# Designing a nanobody against a Eubacteriales terminase

Target sequence, terminase from Eubacteriales: MAGKRQPAASRWSNTPEYVELKNDMLDDLDTRGLVGRQYTDKVQEYMNLWCWLKMLNEDVVTRGVYVEYSNGATQKGTTDNKSLTIATRVSAQMLNIWTALGFREQATSSRPQTGGEDDEL

Starting nanobody, numbered sequentially along the chain: EVQLVESGGGVVQPGGSLRLSCAASGFTFSAYSMYWYRQAAGIERELIAAIDFVDLIDYVDSVKGRFTISRDNSENTMYLQMNSLRAEDTGLYYCARAYPAPVIKPGGSAMSSWGQGTLVTVSS

A model of the two together, with the target as the first chain:
Amino acid sequence: MAGKRQPAASRWSNTPEYVELKNDMLDDLDTRGLVGRQYTDKVQEYMNLWCWLKMLNEDVVTRGVYVEYSNGATQKGTTDNKSLTIATRVSAQMLNIWTALGFREQATSSRPQTGGEDDEL
Amino acid sequence: EVQLVESGGGVVQPGGSLRLSCAASGFTFSAYSMYWYRQAAGIERELIAAIDFVDLIDYVDSVKGRFTISRDNSENTMYLQMNSLRAEDTGLYYCARAYPAPVIKPGGSAMSSWGQGTLVTVSS
Repeated sequence: MAGKRQPAASRWSNTPEYVELKNDMLDDLDTRGLVGRQYTDKVQEYMNLWCWLKMLNEDVVTRGVYVEYSNGATQKGTTDNKSLTIATRVSAQMLNIWTALGFREQATSSRPQTGGEDDEL
Repeated sequence: EVQLVESGGGVVQPGGSLRLSCAASGFTFSAYSMYWYRQAAGIERELIAAIDFVDLIDYVDSVKGRFTISRDNSENTMYLQMNSLRAEDTGLYYCARAYPAPVIKPGGSAMSSWGQGTLVTVSS
């Protein structure tokens, strides 16, 4: 369906950053025995959102956090850059996928530690 | 291979300043989120500052307004400017690389690599 704008993610999807990150995440999942389409599809979804967030950030850098609107000479002003609003939603979805991939599920990282040693807990 | 090397720690009086650096190599720095953690003796590592892969920044309340995180992707280096240092800021400071997550993620379970740490001592 070509009725909506294509995501701008394609600029980032062929970059070394994209390829390295995607492969690194897939390798991590594989070493944890998390194999199968439910995981690789989630990584792909995550990578698509990563690309979107990169493009949204570029827009904010280019146009700023406030953008001008105008209805001619009688009304000019500023409004929030909509890319910031969309980025918040993309970020929330990325966090959901990131959590579902188990990157937040390792309880040992929340245990007390002493001078570079792991606690025995 | 992935390496993270912290530097810039030292001994400073309360109210003083230090600038920590985290030099990264062996990976595409700009693709990952980077975090600063600190660990005082007998206490778990705590996340203190994060800068994500699109330069969104967050801090824990105890350092907000005093510490500034930044990254220079062209130099593969992350920084932590620490001002108005207090005795409770004493500890071993680590940088960490994580798979990208939107801003602050407490806990080290997301960390894919850690540095060796640099010691900061704030004492009169």

Every structure and binding outcome here comes from a computational prediction, and none has been measured experimentally.

## CDR1 and CDR3 along the target's acidic helix

Problem: The binder's Arg97 forms a salt bridge with target Asp24. Its Pro100 rests against target Leu21, Tyr46 and Trp50, with a backbone hydrogen bond to Tyr46. What do Arg97His and Pro100Tyr do together?

Solution: Predicted binding is weaker, so the starting design remains the incumbent, the best so far. The mutant cannot be placed reliably, leaving its contacts unknown. Histidine, shorter and mostly neutral, probably loses the salt bridge, and tyrosine may not fit proline's niche.

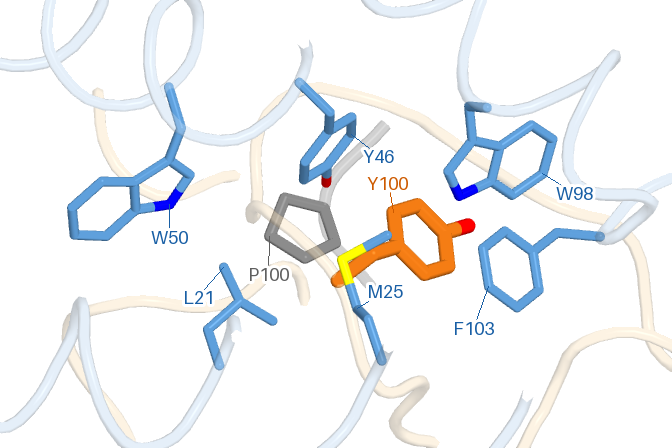
Pro100Tyr overlaid on the incumbent's pose near target Leu21, Tyr46 and Trp50, with the old side chain gray, the new one orange and target residues blue. The close-ups each come from a single predicted structure, whose polar contacts are dashed; the description keeps to bonds found in a majority of the models.

Problem: Binder Ser30 hydrogen-bonds to target Glu17, and binder Ala110 touches target Trp98 and Phe103. How does a mutant with Ser30Arg and Ala110Phe fare?

Solution: The pair is expected to reduce affinity, and no dependable binding geometry emerges. Arginine could in principle pair with glutamate, but either enlarged side chain may exceed the available room.

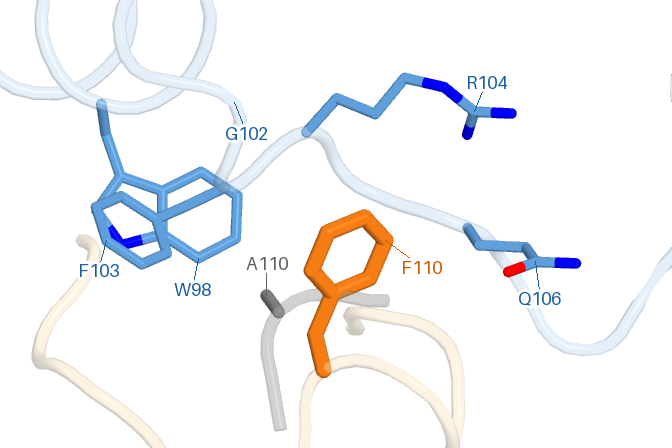
Ala110Phe beside target Trp98, Phe103 and Arg104.

Problem: Binder Phe27 grazes target Glu20, while binder Tyr32 lies against target Leu21 and hydrogen-bonds to Asp24. What follows from Phe27Val with Tyr32Lys?

Solution: These mutations are predicted to destabilize the complex, and its arrangement is uncertain. A positive charge near an acidic helix may be a poor substitute for tyrosine's ring and hydroxyl, although the valine could also contribute.

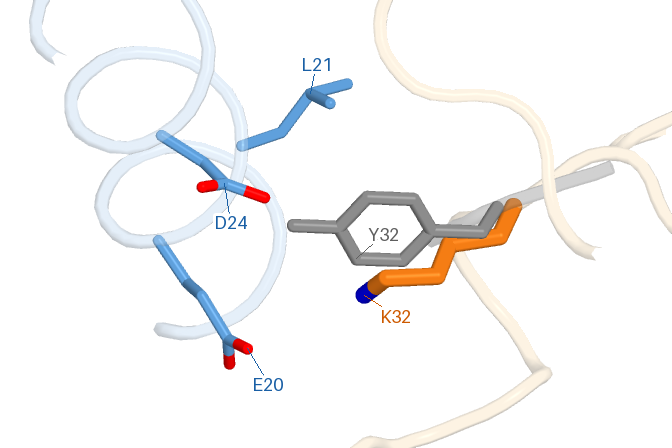
Tyr32Lys superimposed on the incumbent's pose, with target Glu20, Leu21 and Asp24.

Problem: Binder Thr28 contacts target Glu17 and hydrogen-bonds to Glu20 through both side chain and backbone. Binder Tyr99 hydrogen-bonds to the backbone of target Asp24 and touches Asp24, Met25, Asp28, Trp98 and Phe103. What happens with Thr28Ile and Tyr99Phe?

Solution: Predicted binding is stronger, and this mutant becomes the incumbent. In a shifted pose, Ile28 keeps the backbone bond and covers target Pro16, Glu17 and Glu20. Phe99 loses the hydrogen bond and exchanges target Trp98 for Leu21. Broader nonpolar contact may outweigh the lost hydroxyls, but neither mutation can be credited alone.

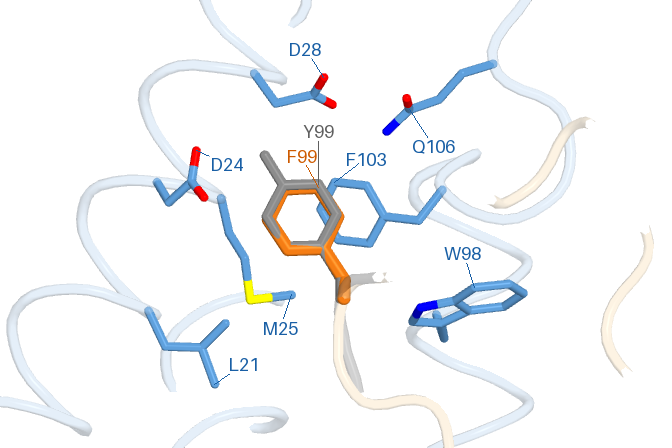
Tyr99Phe among target Leu21, Asp24, Met25, Asp28 and Phe103.

## CDR2 and the helix around target Lys54

Problem: Binder Val54 sits against target Leu53, Lys54 and Asn57, its backbone hydrogen-bonded to Asn57. Binder Val103 just reaches target Leu95. How do Val54Tyr and Val103Glu affect the complex?

Solution: They are predicted to destabilize it greatly, and the binder has no clear placement. Tyrosine may be too large to lie against the helix, or glutamate may be costly beside a nonpolar leucine.

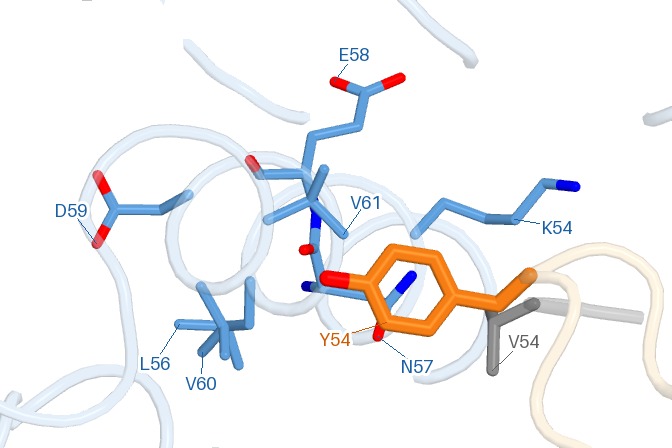
Val54Tyr overlaid on the incumbent's pose near target Lys54 and Asn57.

Problem: Binder Phe53 nestles among target Trp50, Leu53 and Lys54, with a backbone hydrogen bond to Lys54. What does Phe53His do by itself?

Solution: Predicted binding is much weaker. There is no trustworthy structure to inspect, but the loss belongs to this one mutation. Histidine is also aromatic, so the patch probably needs phenylalanine's larger, less polar ring.

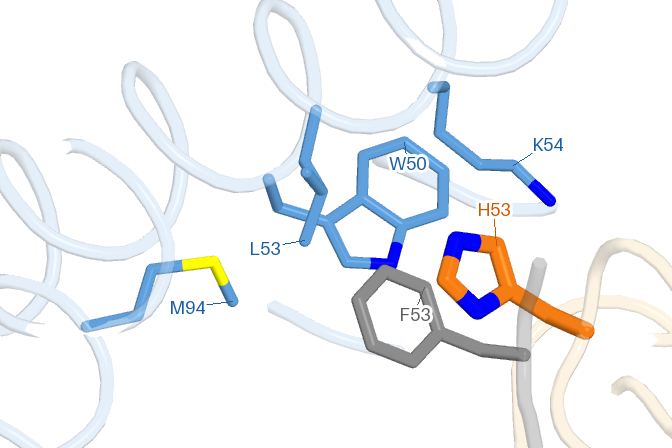
Phe53His set into the incumbent's pose among target Trp50, Leu53, Lys54 and Met94.

Problem: Binder Phe53 occupies that same patch, and binder Ile28 covers target Pro16, Glu17 and Glu20. What is the effect of Ile28Val with Phe53Ile?

Solution: The combination is expected to reduce affinity sharply, and the new contacts are unresolved. Taken with the histidine mutant, this suggests that position 53 needs a flat shape as well as hydrophobicity, though trimming Ile28 may add to the loss.

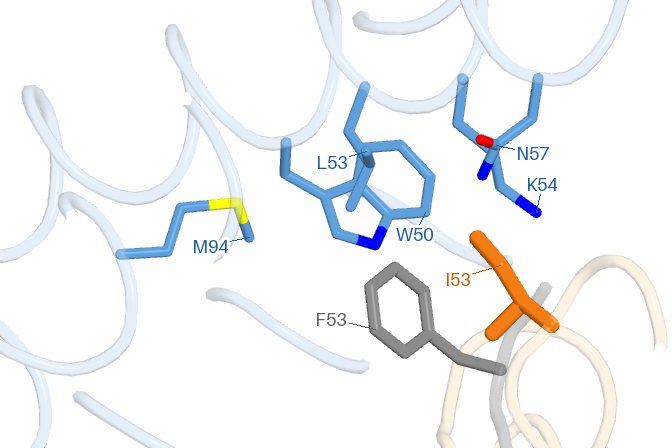
Phe53Ile with target Trp50, Leu53, Lys54 and Met94.

## Around target Leu21, Trp50 and Trp98

Problem: Binder Tyr32 now touches target Glu20 and Leu21 and hydrogen-bonds to Asp24, while binder Ala101 meets target Trp98. Where do Tyr32Asn and Ala101Phe lead?

Solution: To far weaker predicted binding, without a reliable model of the complex. Asparagine probably lacks the reach of tyrosine, and phenylalanine may crowd the target's tryptophan.

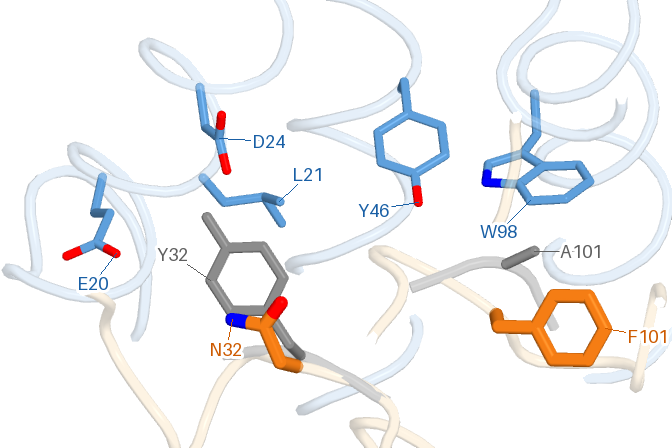
Tyr32Asn and Ala101Phe overlaid on the incumbent's pose near target Leu21, Asp24 and Trp98.

Problem: Binder Pro100 contacts target Leu21 and Trp50, and its backbone hydrogen-bonds to Tyr46. Binder Val103 brushes target Leu95. How does Pro100Ile with Val103Gly compare?

Solution: This mutant is expected to have reduced affinity, and its position on the target is unclear. Removing proline and adding glycine both free the backbone, so CDR3 may hold its shape less well. Both replacements tried for Pro100 accompany losses, though neither is tested alone.

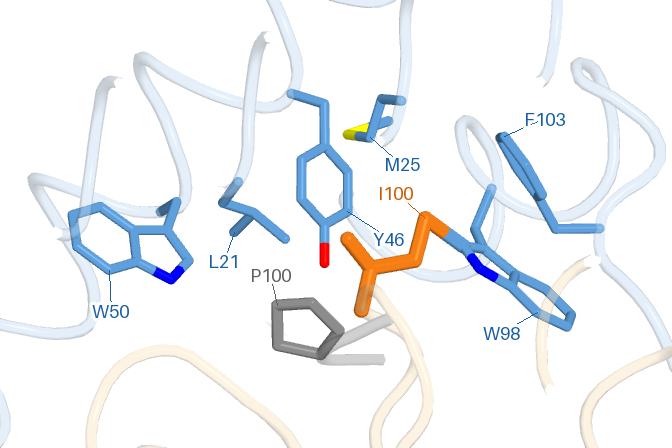
Pro100Ile beside target Leu21, Tyr46 and Trp50.

Problem: Binder Ile28 lies over target Pro16, Glu17 and Glu20, and binder Tyr32 spans target Glu20, Leu21 and Asp24. What comes of Ile28Phe and Tyr32Leu?

Solution: The pair is predicted to destabilize the complex severely, leaving no credible pose. Leucine cannot supply tyrosine's hydrogen bond, and phenylalanine may be too bulky at position 28. Tyr32 has now been replaced in three losing mutants, which suggests that it matters, although each carries a second mutation.

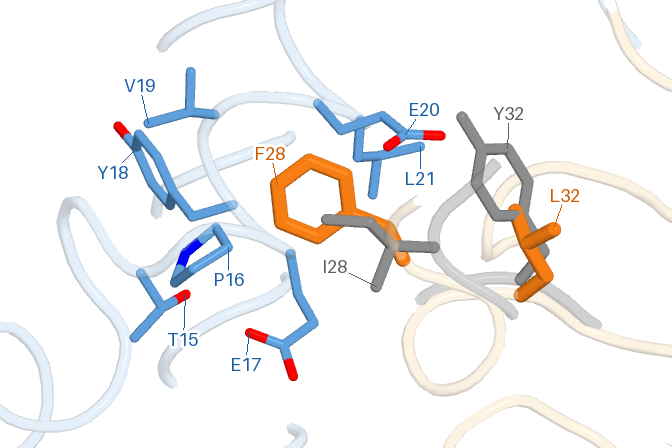
Ile28Phe and Tyr32Leu superimposed on the incumbent's pose, with target Pro16, Glu17, Glu20 and Leu21.

Problem: Binder Ala101 touches target Trp98, whereas binder Ile104 has no lasting contact with the target. What do Ala101Val and Ile104Leu bring?

Solution: They are expected to enhance affinity, and both join the incumbent. Val101 reaches target Leu95 as well as Trp98, while binder Pro102 lets go of Leu95. Leu104 still has no steady partner. Valine may fill a gap too small for phenylalanine, but an indirect effect of the leucine is also possible.

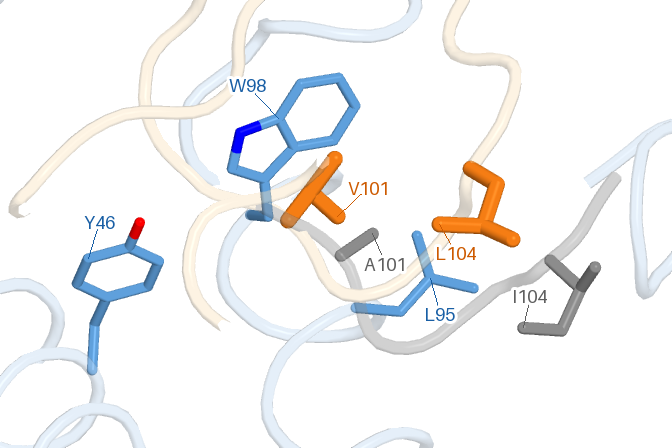
Ala101Val and Ile104Leu with target Tyr46, Leu95 and Trp98.

## The CDR1 edge and the target's Arg104 loop

Problem: Binder Ala31 rests on target Glu17, and binder Lys105 makes no consistent target contact. How do Ala31Met and Lys105Asn perform?

Solution: Predicted binding is weaker. Met31 keeps Glu17 and adds target Trp50. Binder Phe53 gains contact with target Lys54, and the backbones of binder Pro106 and Ser109 bond to target Arg104 and Ala107, respectively. Binder Ser30, however, loses a backbone hydrogen bond to Lys54. These changes, mostly gains, do not readily explain the result.

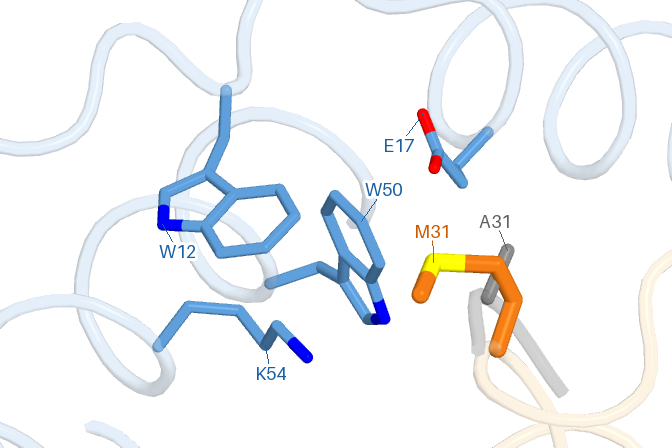
Ala31Met near target Glu17, Trp50 and Lys54.

Problem: Binder Gly108 skims target Arg111, and binder Ser109 lightly meets target Arg104, Glu105 and Gln106. What results from Gly108Tyr and Ser109Asp?

Solution: Predicted binding is essentially unchanged, so the incumbent stays. Tyr108 finds no steady contact, and Asp109 only grazes Arg104. The pose shifts: binder Val103 meets target Glu105, and binder Lys105 and Gly107 pair backbones with target Gln106 and Arg104. This edge may accept several arrangements about equally.

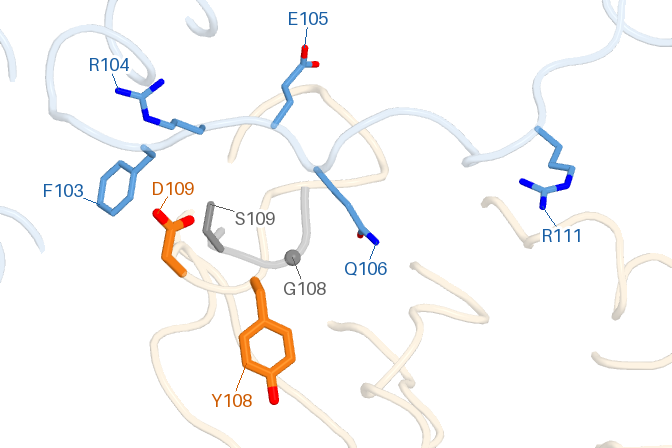
Gly108Tyr and Ser109Asp beside target Arg104, Glu105, Gln106 and Arg111.

Problem: Binder Phe27 has only glancing contact with target Glu20. What does Phe27Thr do alone?

Solution: It is predicted to stabilize the complex and is carried forward. Thr27 hydrogen-bonds to Glu20, and the pose adjusts so that binder Tyr32 touches and hydrogen-bonds to that glutamate while binder Arg97 forms a salt bridge with it. A small hydroxyl-bearing residue likely suits the carboxylate better than a nonpolar one, such as phenylalanine or the valine tried earlier.

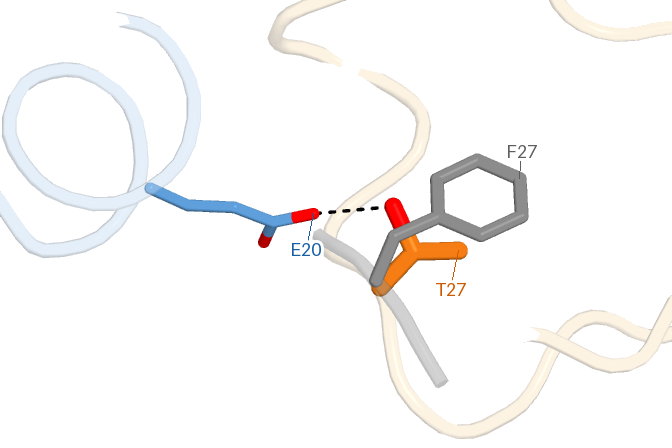
Phe27Thr next to target Glu20.

Problem: Binder Phe99 contacts target Leu21, Asp24, Met25, Asp28 and Phe103, and binder Gly108 now brushes target Arg104. What is the outcome of Phe99Tyr with Gly108Pro?

Solution: The mutations are expected to enhance affinity, and both are kept. Tyr99 exchanges target Leu21 for Gln106, hydrogen-bonds to the side chain and backbone of Asp24, and bonds through its own backbone to Trp98. Pro108 has no steady contact, but binder Ser109 pairs backbones with target Gln106, and binder Ala110 does so with target Arg104 while resting against it.

Proline may brace the loop as the hydroxyl engages Asp24. Since the opposite swap at position 99 also belonged to a winning pair, tyrosine's own contribution is uncertain.

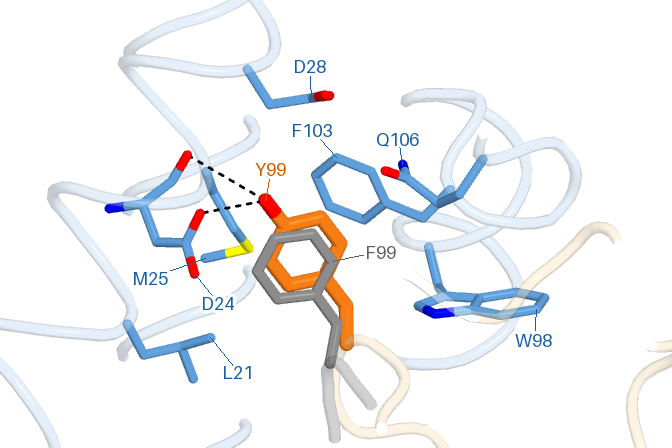
Phe99Tyr among target Asp24, Met25, Asp28, Trp98, Phe103 and Gln106.

## The whole interface

The best design carries Phe27Thr, Thr28Ile, Ala101Val, Ile104Leu and Gly108Pro, and its predicted binding is much stronger than that of the starting nanobody.

Its sequence is: EVQLVESGGGVVQPGGSLRLSCAASGTIFSAYSMYWYRQAAGIERELIAAIDFVDLIDYVDSVKGRFTISRDNSENTMYLQMNSLRAEDTGLYYCARAYPVPVLKPGPSAMSSWGQGTLVTVSS

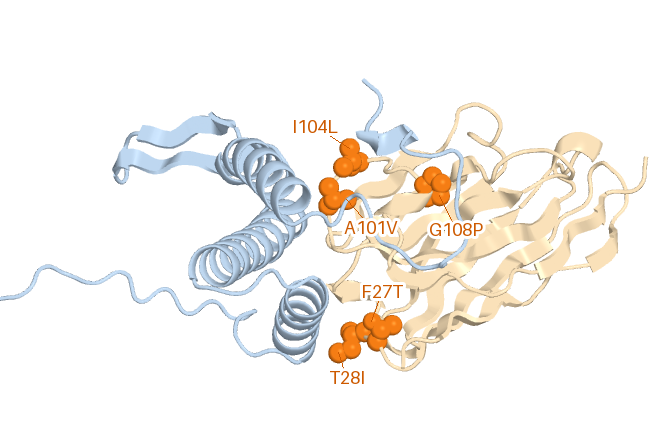
The final complex, with the target pale blue, the binder pale orange and side chains that differ from the start as orange spheres.

Along the target's acidic helix, the predictions favor hydrogen-bond donors and a positive charge facing Glu20 and Asp24, supplied by binder Thr27, Tyr32 and Arg97. Beside them, binder Ile28 adds nonpolar contact, and position 99 takes an aromatic ring, tyrosine in the best design.

On the hydrophobic surface around target Trp50, Leu53, Met94 and Trp98, they favor binder Phe53, the clearest single requirement, surrounded by the compact Val54, Pro100, Val101, Pro102 and Ala110. The target's Arg104 loop is held largely through backbone hydrogen bonds, which proline at binder position 108 may support.

The predictions argue against replacing binder Phe53 and, less directly, Tyr32, Arg97 or Pro100. They also disfavor mutants with bulky side chains at binder positions 30, 31, 54, 101 or 110, though that evidence comes from paired mutations.